# Substitutions in a nanobody against a DUF357 protein

The target was a DUF357 domain-containing protein from a Candidatus Aenigmatarchaeota archaeon.

Target sequence: MESELRKETEKWLGKIREEIREIEVLDKERDGMIENIRAYVKDCEYFLKGNDLIRAFESVIWAWSWIEILKELKIIRG

Starting nanobody, numbered sequentially rather than by an antibody scheme: EVQLVESGGGLVRAGGSLRLSCAASLRGLSPRNYVMGWFRQDPGKEREFVAAIFMYPDSTSYPDSVKGRFTISKDNARNAVYLQMNNLKPEDTAVYYCAVLEVTAGSPRPSYYWGQGTQVTVSS

A model of the two together, with the target as the first chain:
């Protein structure tokens, strides 16, 4: 269970790092929203180092869900 | 449980104004975890984003098609959201839906909640 949660978390962390590299910001006045996403990714890394696998997983999934919302609102493209 | 009730739709001449209201019951949702907004849909077309308001940080977003004419606002005490629509055009004719987009733990896809919709008709 714990090893599978770590593997899944690391998989999503890799996915979101790639997604962030490909993001095009369509509304420059909302660049701060992208910084919030980066902060969630850093939270994931922090919790992984502390072996808090649940919070690590939640942080990266949280970040991904916000990416999807920002796409829906035409703030970003990717 | 999330319940959304729109009101304020109707018939208006081109150049006129309408104000839509959305009364929301958002029990169990944290303000940091959702955005509220308005979408609209013509028959036979895809639903179109119209306006969004973030609960935290406090900001708004609009597509170019309505920017400068439409204003979204909120009343946090009532959990209500409003869409002020000015300088209406026949192209704005649609069913307008109040929406909540929520991030949830363990899901990479946001949850979408929709009201029943309110018809806005703009005559030339």
């Amino acid at each position: 269970m714990e090893s599978e949660l770590r593997k899944e978390t690391e998989k999503w962390l890799g996915k979101i790092r790639e997604e962030i590299r490909e993001i095009e910001v369509l509304d420059k006045e909302r660049d701060g929203m992208i910084e919030n996403i980066r902060a969630y990714v850093k939270d994931c890394e922090y919790f992984l180092k502390g072996n808090d696998l649940i919070r690590a997983f939640e942080s990266v999934i949280w970040a991904w869900s916000w990416i999807e919302i920002l796409k829906e609102l035409k703030i970003i493209r990717g | 449980e999330v319940q959304l009730v729109e009101s304020g739709g109707g018939l208006v001449r081109a150049g006129g104004s309408l104000r839509l209201s959305c009364a929301a019951s958002l029990r169990g949702l944290s303000p940091r975890n959702y955005v509220m907004g308005w979408f609209r849909q013509d028959p036979g077309k895809e639903r179109e984003f119209v306006a969004a308001i973030f609960m935290y940080p406090d900001s708004t977003s609009y597509p170019d098609s309505v920017k400068g004419r439409f204003t979204i606002s909120k009343d946090n005490a009532r959990n209500a959201v409003y869409l002020q629509m000015n300088n209406l055009k026949p192209e704005d004719t649609a069913v307008y839906y109040c929406a909540v987009l929520e991030v949830t733990a363990g899901s990479p896809r946001p949850s979408y909640y929709w009201g029943q919709g309110t018809q806005v008709t703009v005559s030339s």

All structures and binding outcomes described here were computed, not measured.

## A52I/Y112L

Once A52I/Y112L was made, the predicted interaction with the target was severely undermined. In the starting design, which served as the first template, A52 of CDR2 lay against target L73, and Y112 of CDR3 packed against and hydrogen-bonded to target E72. The mutant could not be placed reliably. Leucine cannot make that hydrogen bond, and isoleucine may have been too bulky, but the two effects were not separated.

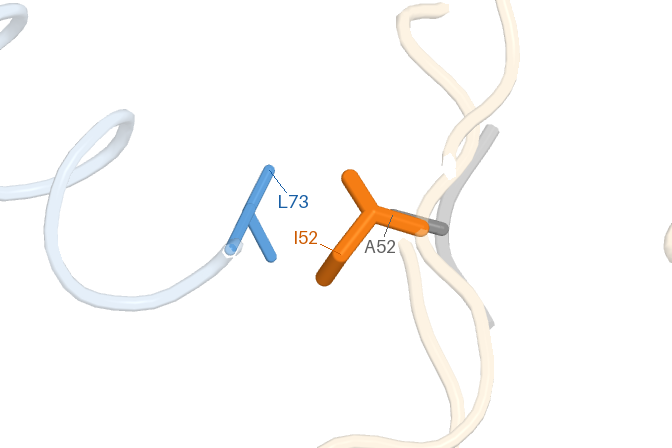
A52I laid onto the template's pose beside target L73, with the old side chain gray, the new one orange and the target's residues blue. Each close-up shows one of several predicted models, with close polar atoms joined by dashes; only those that persist from model to model count as bonds in the text.

## P108F/Y112K

Mutant P108F/Y112K roughly preserved predicted target binding. In CDR3, F108 kept the proline's contacts with target W12, I61 and W64 and added F57. K112 replaced the hydrogen bond to target E72 with a salt bridge. Both side chains seemed chemically suited to their neighbors, but together they offered no clear gain, and the template was unchanged.

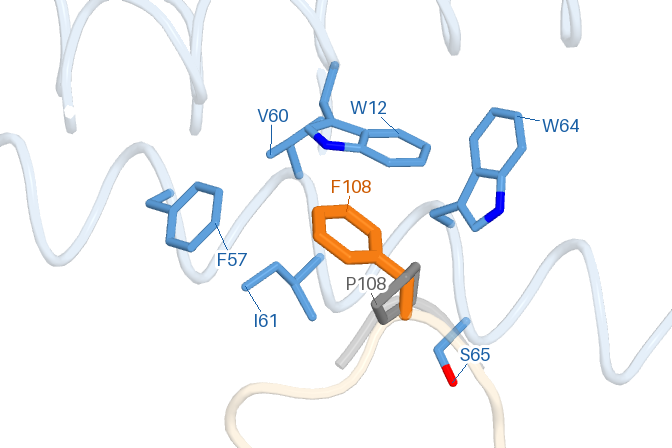
P108F among target W12, F57, I61 and W64.

## V103P/T104P

With V103P/T104P, predicted binding went down sharply. V103 of CDR3 had rested on target W62, S65 and W66, while T104 only grazed W62. No dependable pose emerged for the mutant. Consecutive prolines restrict the backbone and remove its amide hydrogens, so they may have distorted the loop.

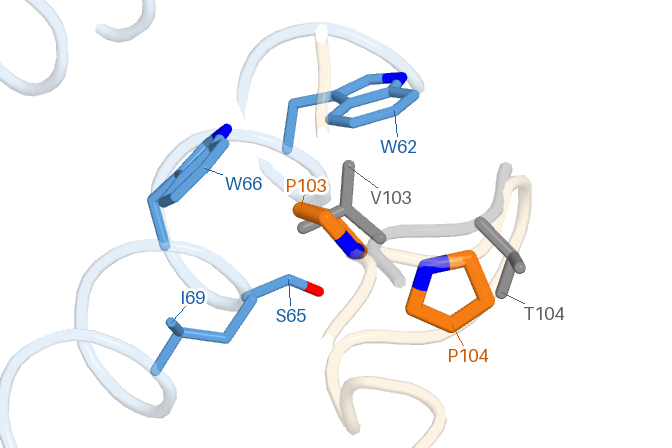
V103P/T104P with target W62, S65, W66 and I69.

## R32F/V103L

The modelled interaction between the target and the R32F/V103L mutant suffered greatly. R32 of CDR1 had only brushed target W66, whereas V103 sat against target W62, S65 and W66. Leucine might have fitted that site poorly, or phenylalanine might have disturbed CDR1. Without a trustworthy pose, the cause remained open.

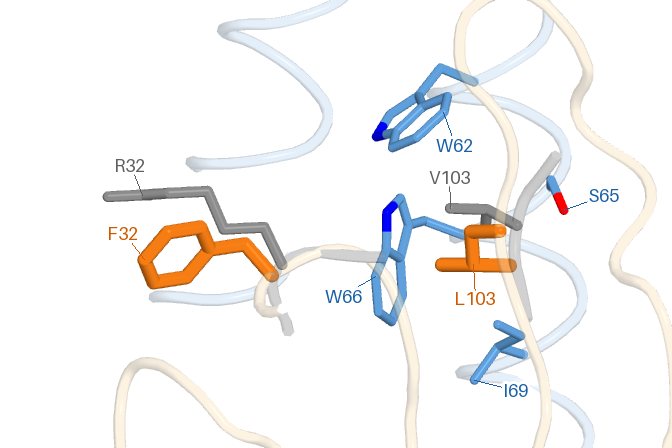
R32F/V103L laid onto the template's pose, with target W62, S65, W66 and I69.

## A105Y/G106Y

Once A105Y/G106Y was introduced, the predicted interaction was strengthened. In CDR3, A105 had hardly reached target E58 and W62, but Y105 packed against both. Y106 made only glancing contact with target F57 and I61. Elsewhere, binder N33 switched from packing to a hydrogen bond with target W62, and binder V103 reached target I69. The larger side chains plausibly covered surface that had been left open, although neither was tested alone. This mutant became the template.

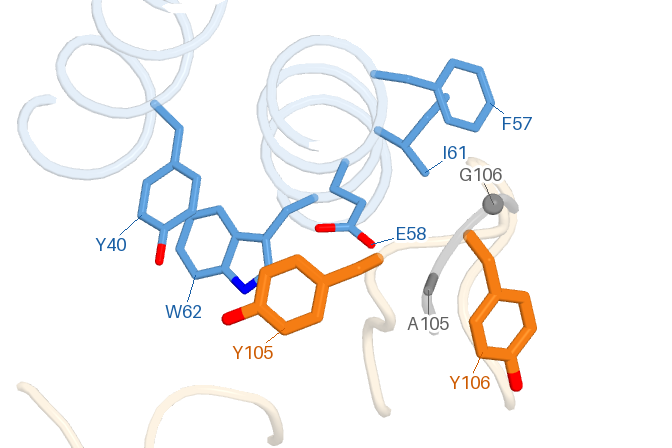
A105Y/G106Y with target Y40, F57, E58, I61 and W62.

## R32K/S59G

Mutant R32K/S59G showed enhanced target binding in the prediction. K32, like the arginine, only skimmed target W62 and W66. In CDR2, G59 gave up the serine's hydrogen bond to target R30, and A52 lost contact with target L73. These contacts did not explain the gain. Both substitutions were carried into the template.

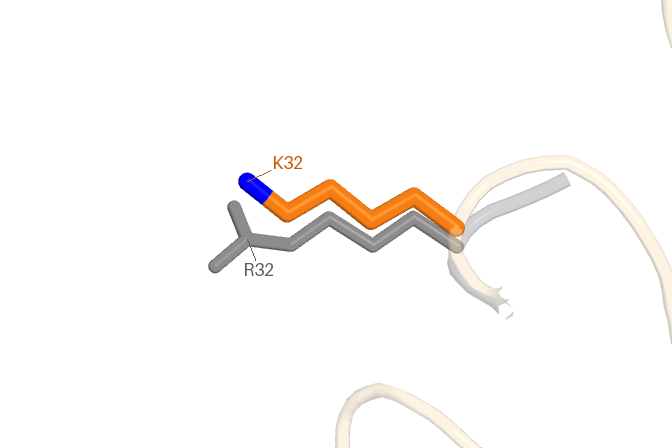
R32K, with no target residue close enough to be drawn.

## K32Y/Y34K

With K32Y/Y34K, computed binding went far down. Both CDR1 positions were marginal to the interface before and after, lightly touching target W66. Binder N33 traded its hydrogen bond to target W62 for packing, which suggested that its two neighbors might have mattered through the shape of the loop.

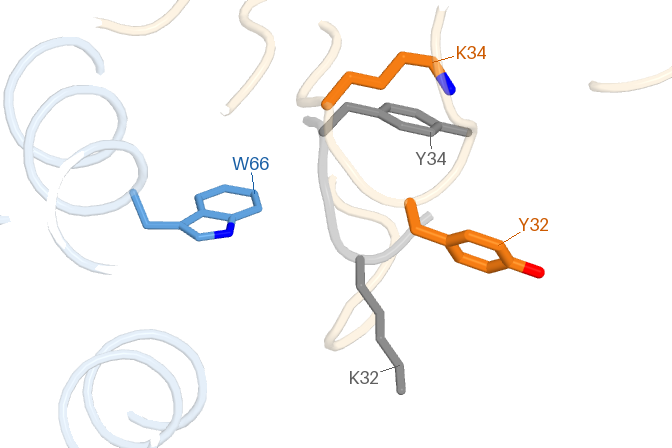
K32Y/Y34K beside target W66.

## K32R/Y34W

The predicted interaction between the target and the K32R/Y34W mutant suffered badly. Neither position changed its faint contacts, but binder V35 lost its packing against target W66. Arginine had occupied position 32 in earlier templates, so suspicion fell more on the bulky W34, though it was not tested alone.

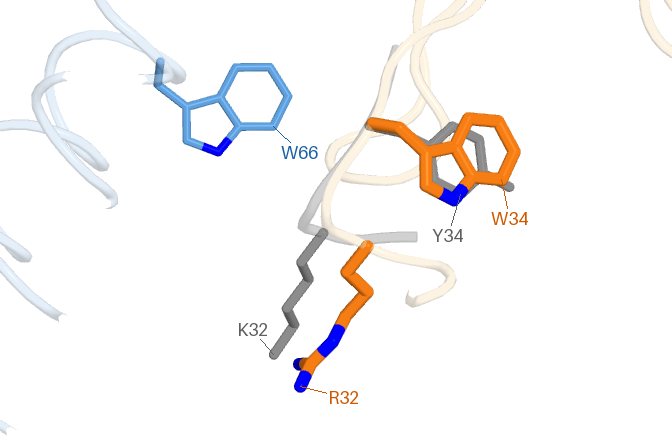
K32R/Y34W beside target W66.

## N33I/F54Y

Once N33I/F54Y was made, the modelled interaction was greatly weakened. Binder N33 had hydrogen-bonded to target W62, and F54 of CDR2 had nestled among target R30, M33, W66, L70, L73 and I75. The mutant's pose was uncertain. An isoleucine side chain cannot hydrogen-bond, and tyrosine would bring a hydroxyl into a mostly hydrophobic site, so either could have been responsible.

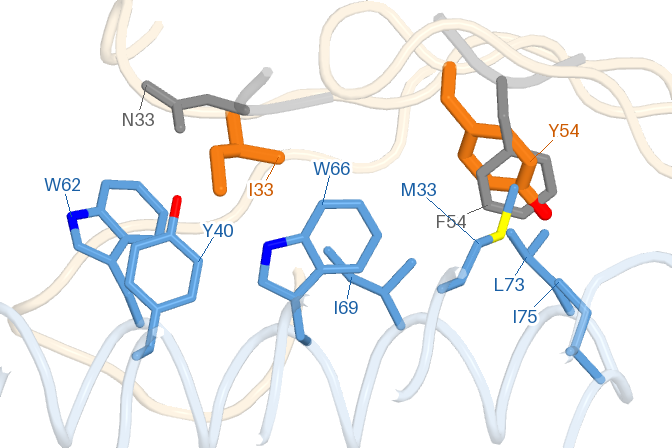
N33I/F54Y with target M33, W62, W66, L73 and I75.

## Y56F/Y105E

Mutant Y56F/Y105E had diminished predicted binding. Position 56 of CDR2 remained at the fringe of target M33 and N36. E105 lost the tyrosine's packing against target W62 and put a negative charge close to target E58, making repulsion a plausible contributor. The hydrogen bond from binder N33 to target W62 and the contact of binder P108 with target I61 were also among the losses.

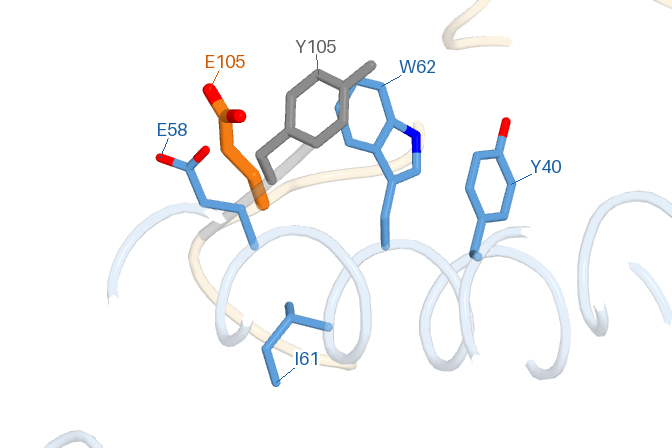
Y105E with target Y40, E58, I61 and W62.

## V35D/Y106W

With V35D/Y106W, predicted binding fell steeply. V35 of CDR1 had lain against target W66 and L73, while Y106 scarcely met target F57 and I61. No reliable complex was obtained. Burying an aspartate against hydrophobic side chains is costly and seemed the likelier cause, although the tryptophan could have contributed.

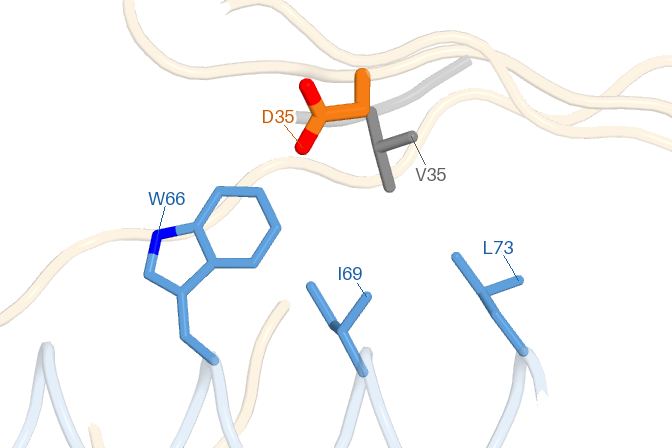
V35D laid onto the template's pose, with target W66, I69 and L73.

## F54Y/R109S

The computed interaction between the target and the F54Y/R109S mutant suffered heavily. Y54 kept contact with target M33, L73 and I75 but lost R30, W66 and L70. Position 109 of CDR3 only grazed target S65 with either side chain. Both mutants carrying F54Y had thus fared very poorly, suggesting that this hydrophobic site did not readily accept a hydroxyl.

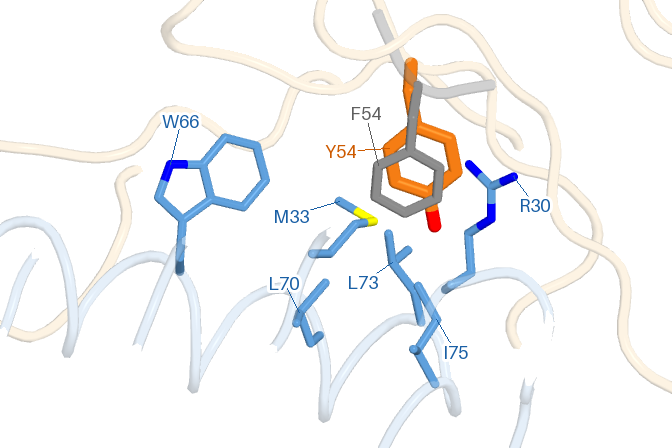
F54Y among target R30, M33, W66, L70, L73 and I75.

## G59P/R109K

Once G59P/R109K was made, the predicted interaction was undermined. P59 packed against target R30, which the glycine had hardly touched, while K109 stayed peripheral to target S65. However, binder F54 lost its own contact with R30, framework F39 left target L73, and binder N33 lost its hydrogen bond to target W62. The new contact may have come at the expense of more useful ones.

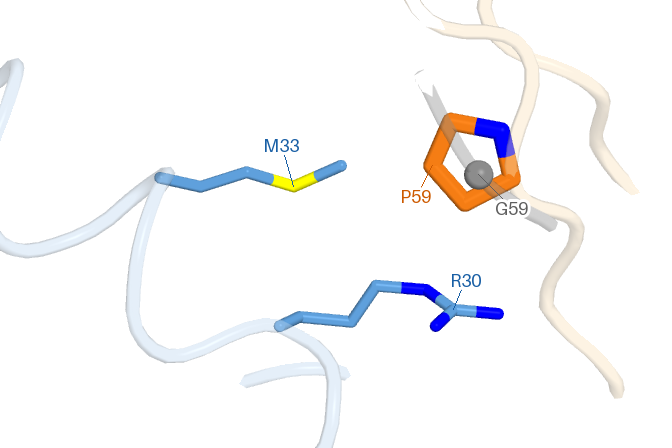
G59P with target R30 and M33.

## G59N/Y105N

Mutant G59N/Y105N showed greatly diminished binding in the model. N59 packed against target R30, accompanied by the same losses at binder N33, F39 and F54 seen with proline. N105 still met target E58 and W62, but without an aromatic ring. The repeated pattern hinted that glycine suited position 59, although the smaller side chain at 105 may also have mattered.

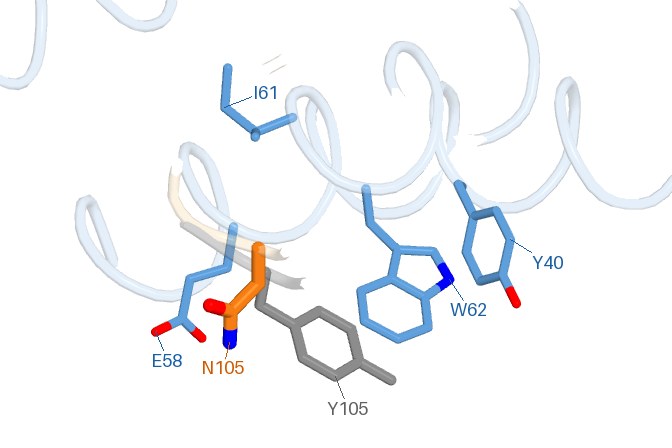
Y105N with target Y40, E58, I61 and W62.

## S61R/Y105S

With S61R/Y105S, predicted binding stayed about where it was. S61 of CDR2 had hydrogen-bonded to target D27 and touched I75. R61 packed against both, formed a salt bridge with D27 and hydrogen-bonded to the backbone of target K74. S105 still contacted target E58 and W62. The arginine's gains may have offset the loss of the tyrosine, or both substitutions may have been nearly neutral. Neither was carried forward.

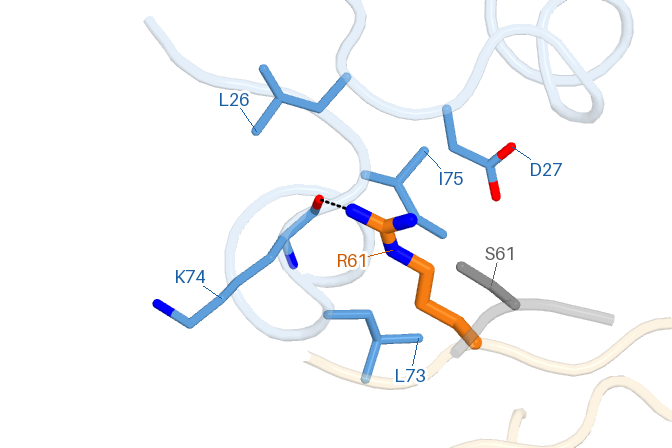
S61R with target D27, K74 and I75.

## M36I/L101F

The predicted interaction between the target and the M36I/L101F mutant benefited. F101 of CDR3 presented a larger, aromatic surface to the leucine's partners, target I69, E72 and L73. Position 36 of CDR1 had no consistent target contact before or after. Farther away, binder K32 gained a hydrogen bond to target Y40, and binder Y56 gained packing and a backbone hydrogen bond with target N36, while binder V103 left target I69. Fuller packing at 101 or an internal adjustment at 36 could have reseated the loops. This mutant became the template.

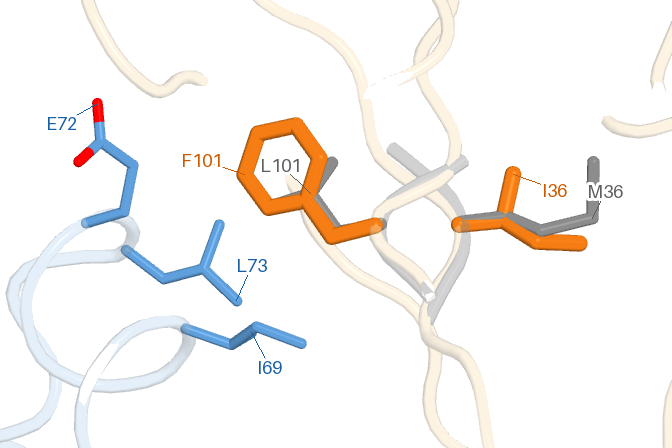
M36I/L101F with target I69, E72 and L73.

## V103L/Y105M

Once V103L/Y105M was made, the computed interaction was severely weakened. L103 added target I69 to the valine's contacts, and M105 still lay against target E58 and W62. Yet CDR1 lost hydrogen bonds, from K32 to target Y40 and W66 and from N33 to target W62. Both mutants containing V103L fared very poorly, so the longer side chain may have displaced its neighbors, though the methionine could have shared the blame.

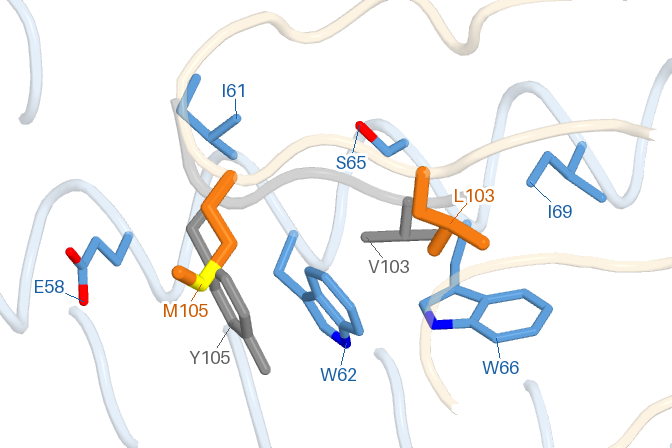
V103L/Y105M with target E58, W62, S65, W66 and I69.

## Y105F/P110N

Mutant Y105F/P110N had sharply diminished predicted binding. F105 retained contact with target E58 and W62. P110 of CDR3 had rested on target S65, E68 and I69, and the asparagine lost E68 while adding hydrogen bonds to S65. Meanwhile, binder K32 lost its hydrogen bonds to target Y40 and W66, and binder Y56 its backbone bond to target N36. The proline's rigidity, the tyrosine's hydroxyl or both may have helped to position the binder.

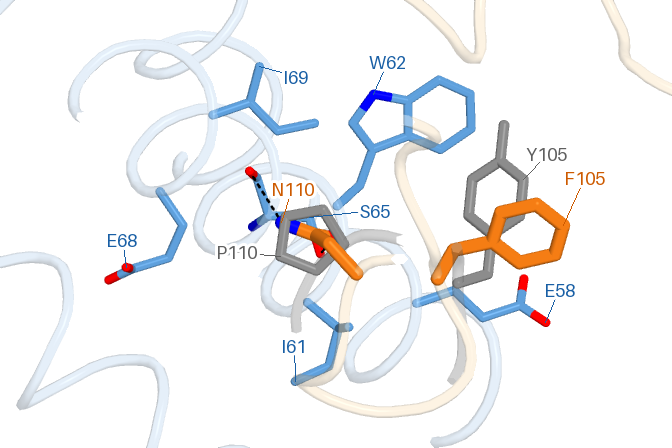
Y105F/P110N with target E58, W62, S65, E68 and I69.

## R32K/M36I/S59G/L101F/A105Y/G106Y

The last template, carrying these six substitutions, was the best design overall. Its interface was modelled with confidence, and it was predicted to bind far better than the starting nanobody.

Final sequence: EVQLVESGGGLVRAGGSLRLSCAASLRGLSPKNYVIGWFRQDPGKEREFVAAIFMYPDGTSYPDSVKGRFTISKDNARNAVYLQMNNLKPEDTAVYYCAVFEVTYYSPRPSYYWGQGTQVTVSS

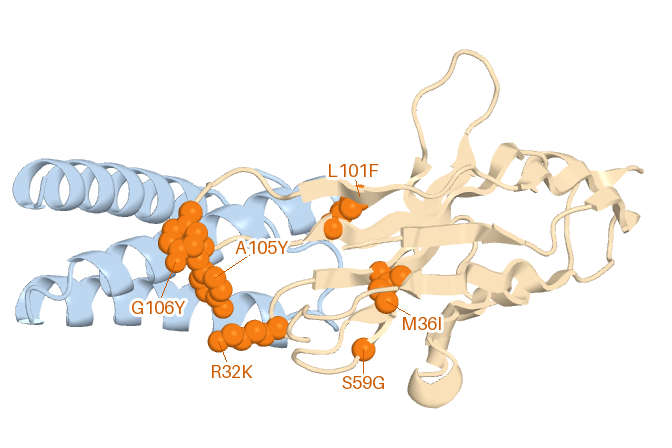
The whole final complex, with the target pale blue, the binder pale orange and the side chains that differ from the start as orange spheres.

## What the predictions favored

The predictions favored hydrophobic coverage of the target's helical surface around W62, W66, I69 and L73. Binder F54 lay in a broad, mostly nonpolar site, supported by V35, F101, V103 and framework F39 and F49. In CDR3, P108 covered target W12, I61 and W64, and P110 covered target S65, E68 and I69. Tyrosines at 105 and 106 were favored as a pair: in the final model, Y105 packed against target E58 and W62, and Y106 hydrogen-bonded to E58.

Polar groups complemented this packing. Binder K32 hydrogen-bonded to target Y40 and W66, N33 to target W62, and S61 to target D27, while binder Y56 and T60 made backbone hydrogen bonds with target N36 and R30, respectively. The favored design also had glycine at 59 and isoleucine at 36, despite their little or no target contact.

Because substitutions came in pairs, the lessons about single positions remained inferences. The predictions disfavored mutants with a hydroxyl on the ring at 54, an acid at 35 or near target E58, leucine or proline at 103, or asparagine at 110. They also went against those that replaced Y34 or G59 or put an aromatic residue at 32, so even positions at the edge of the interface did not appear free to vary.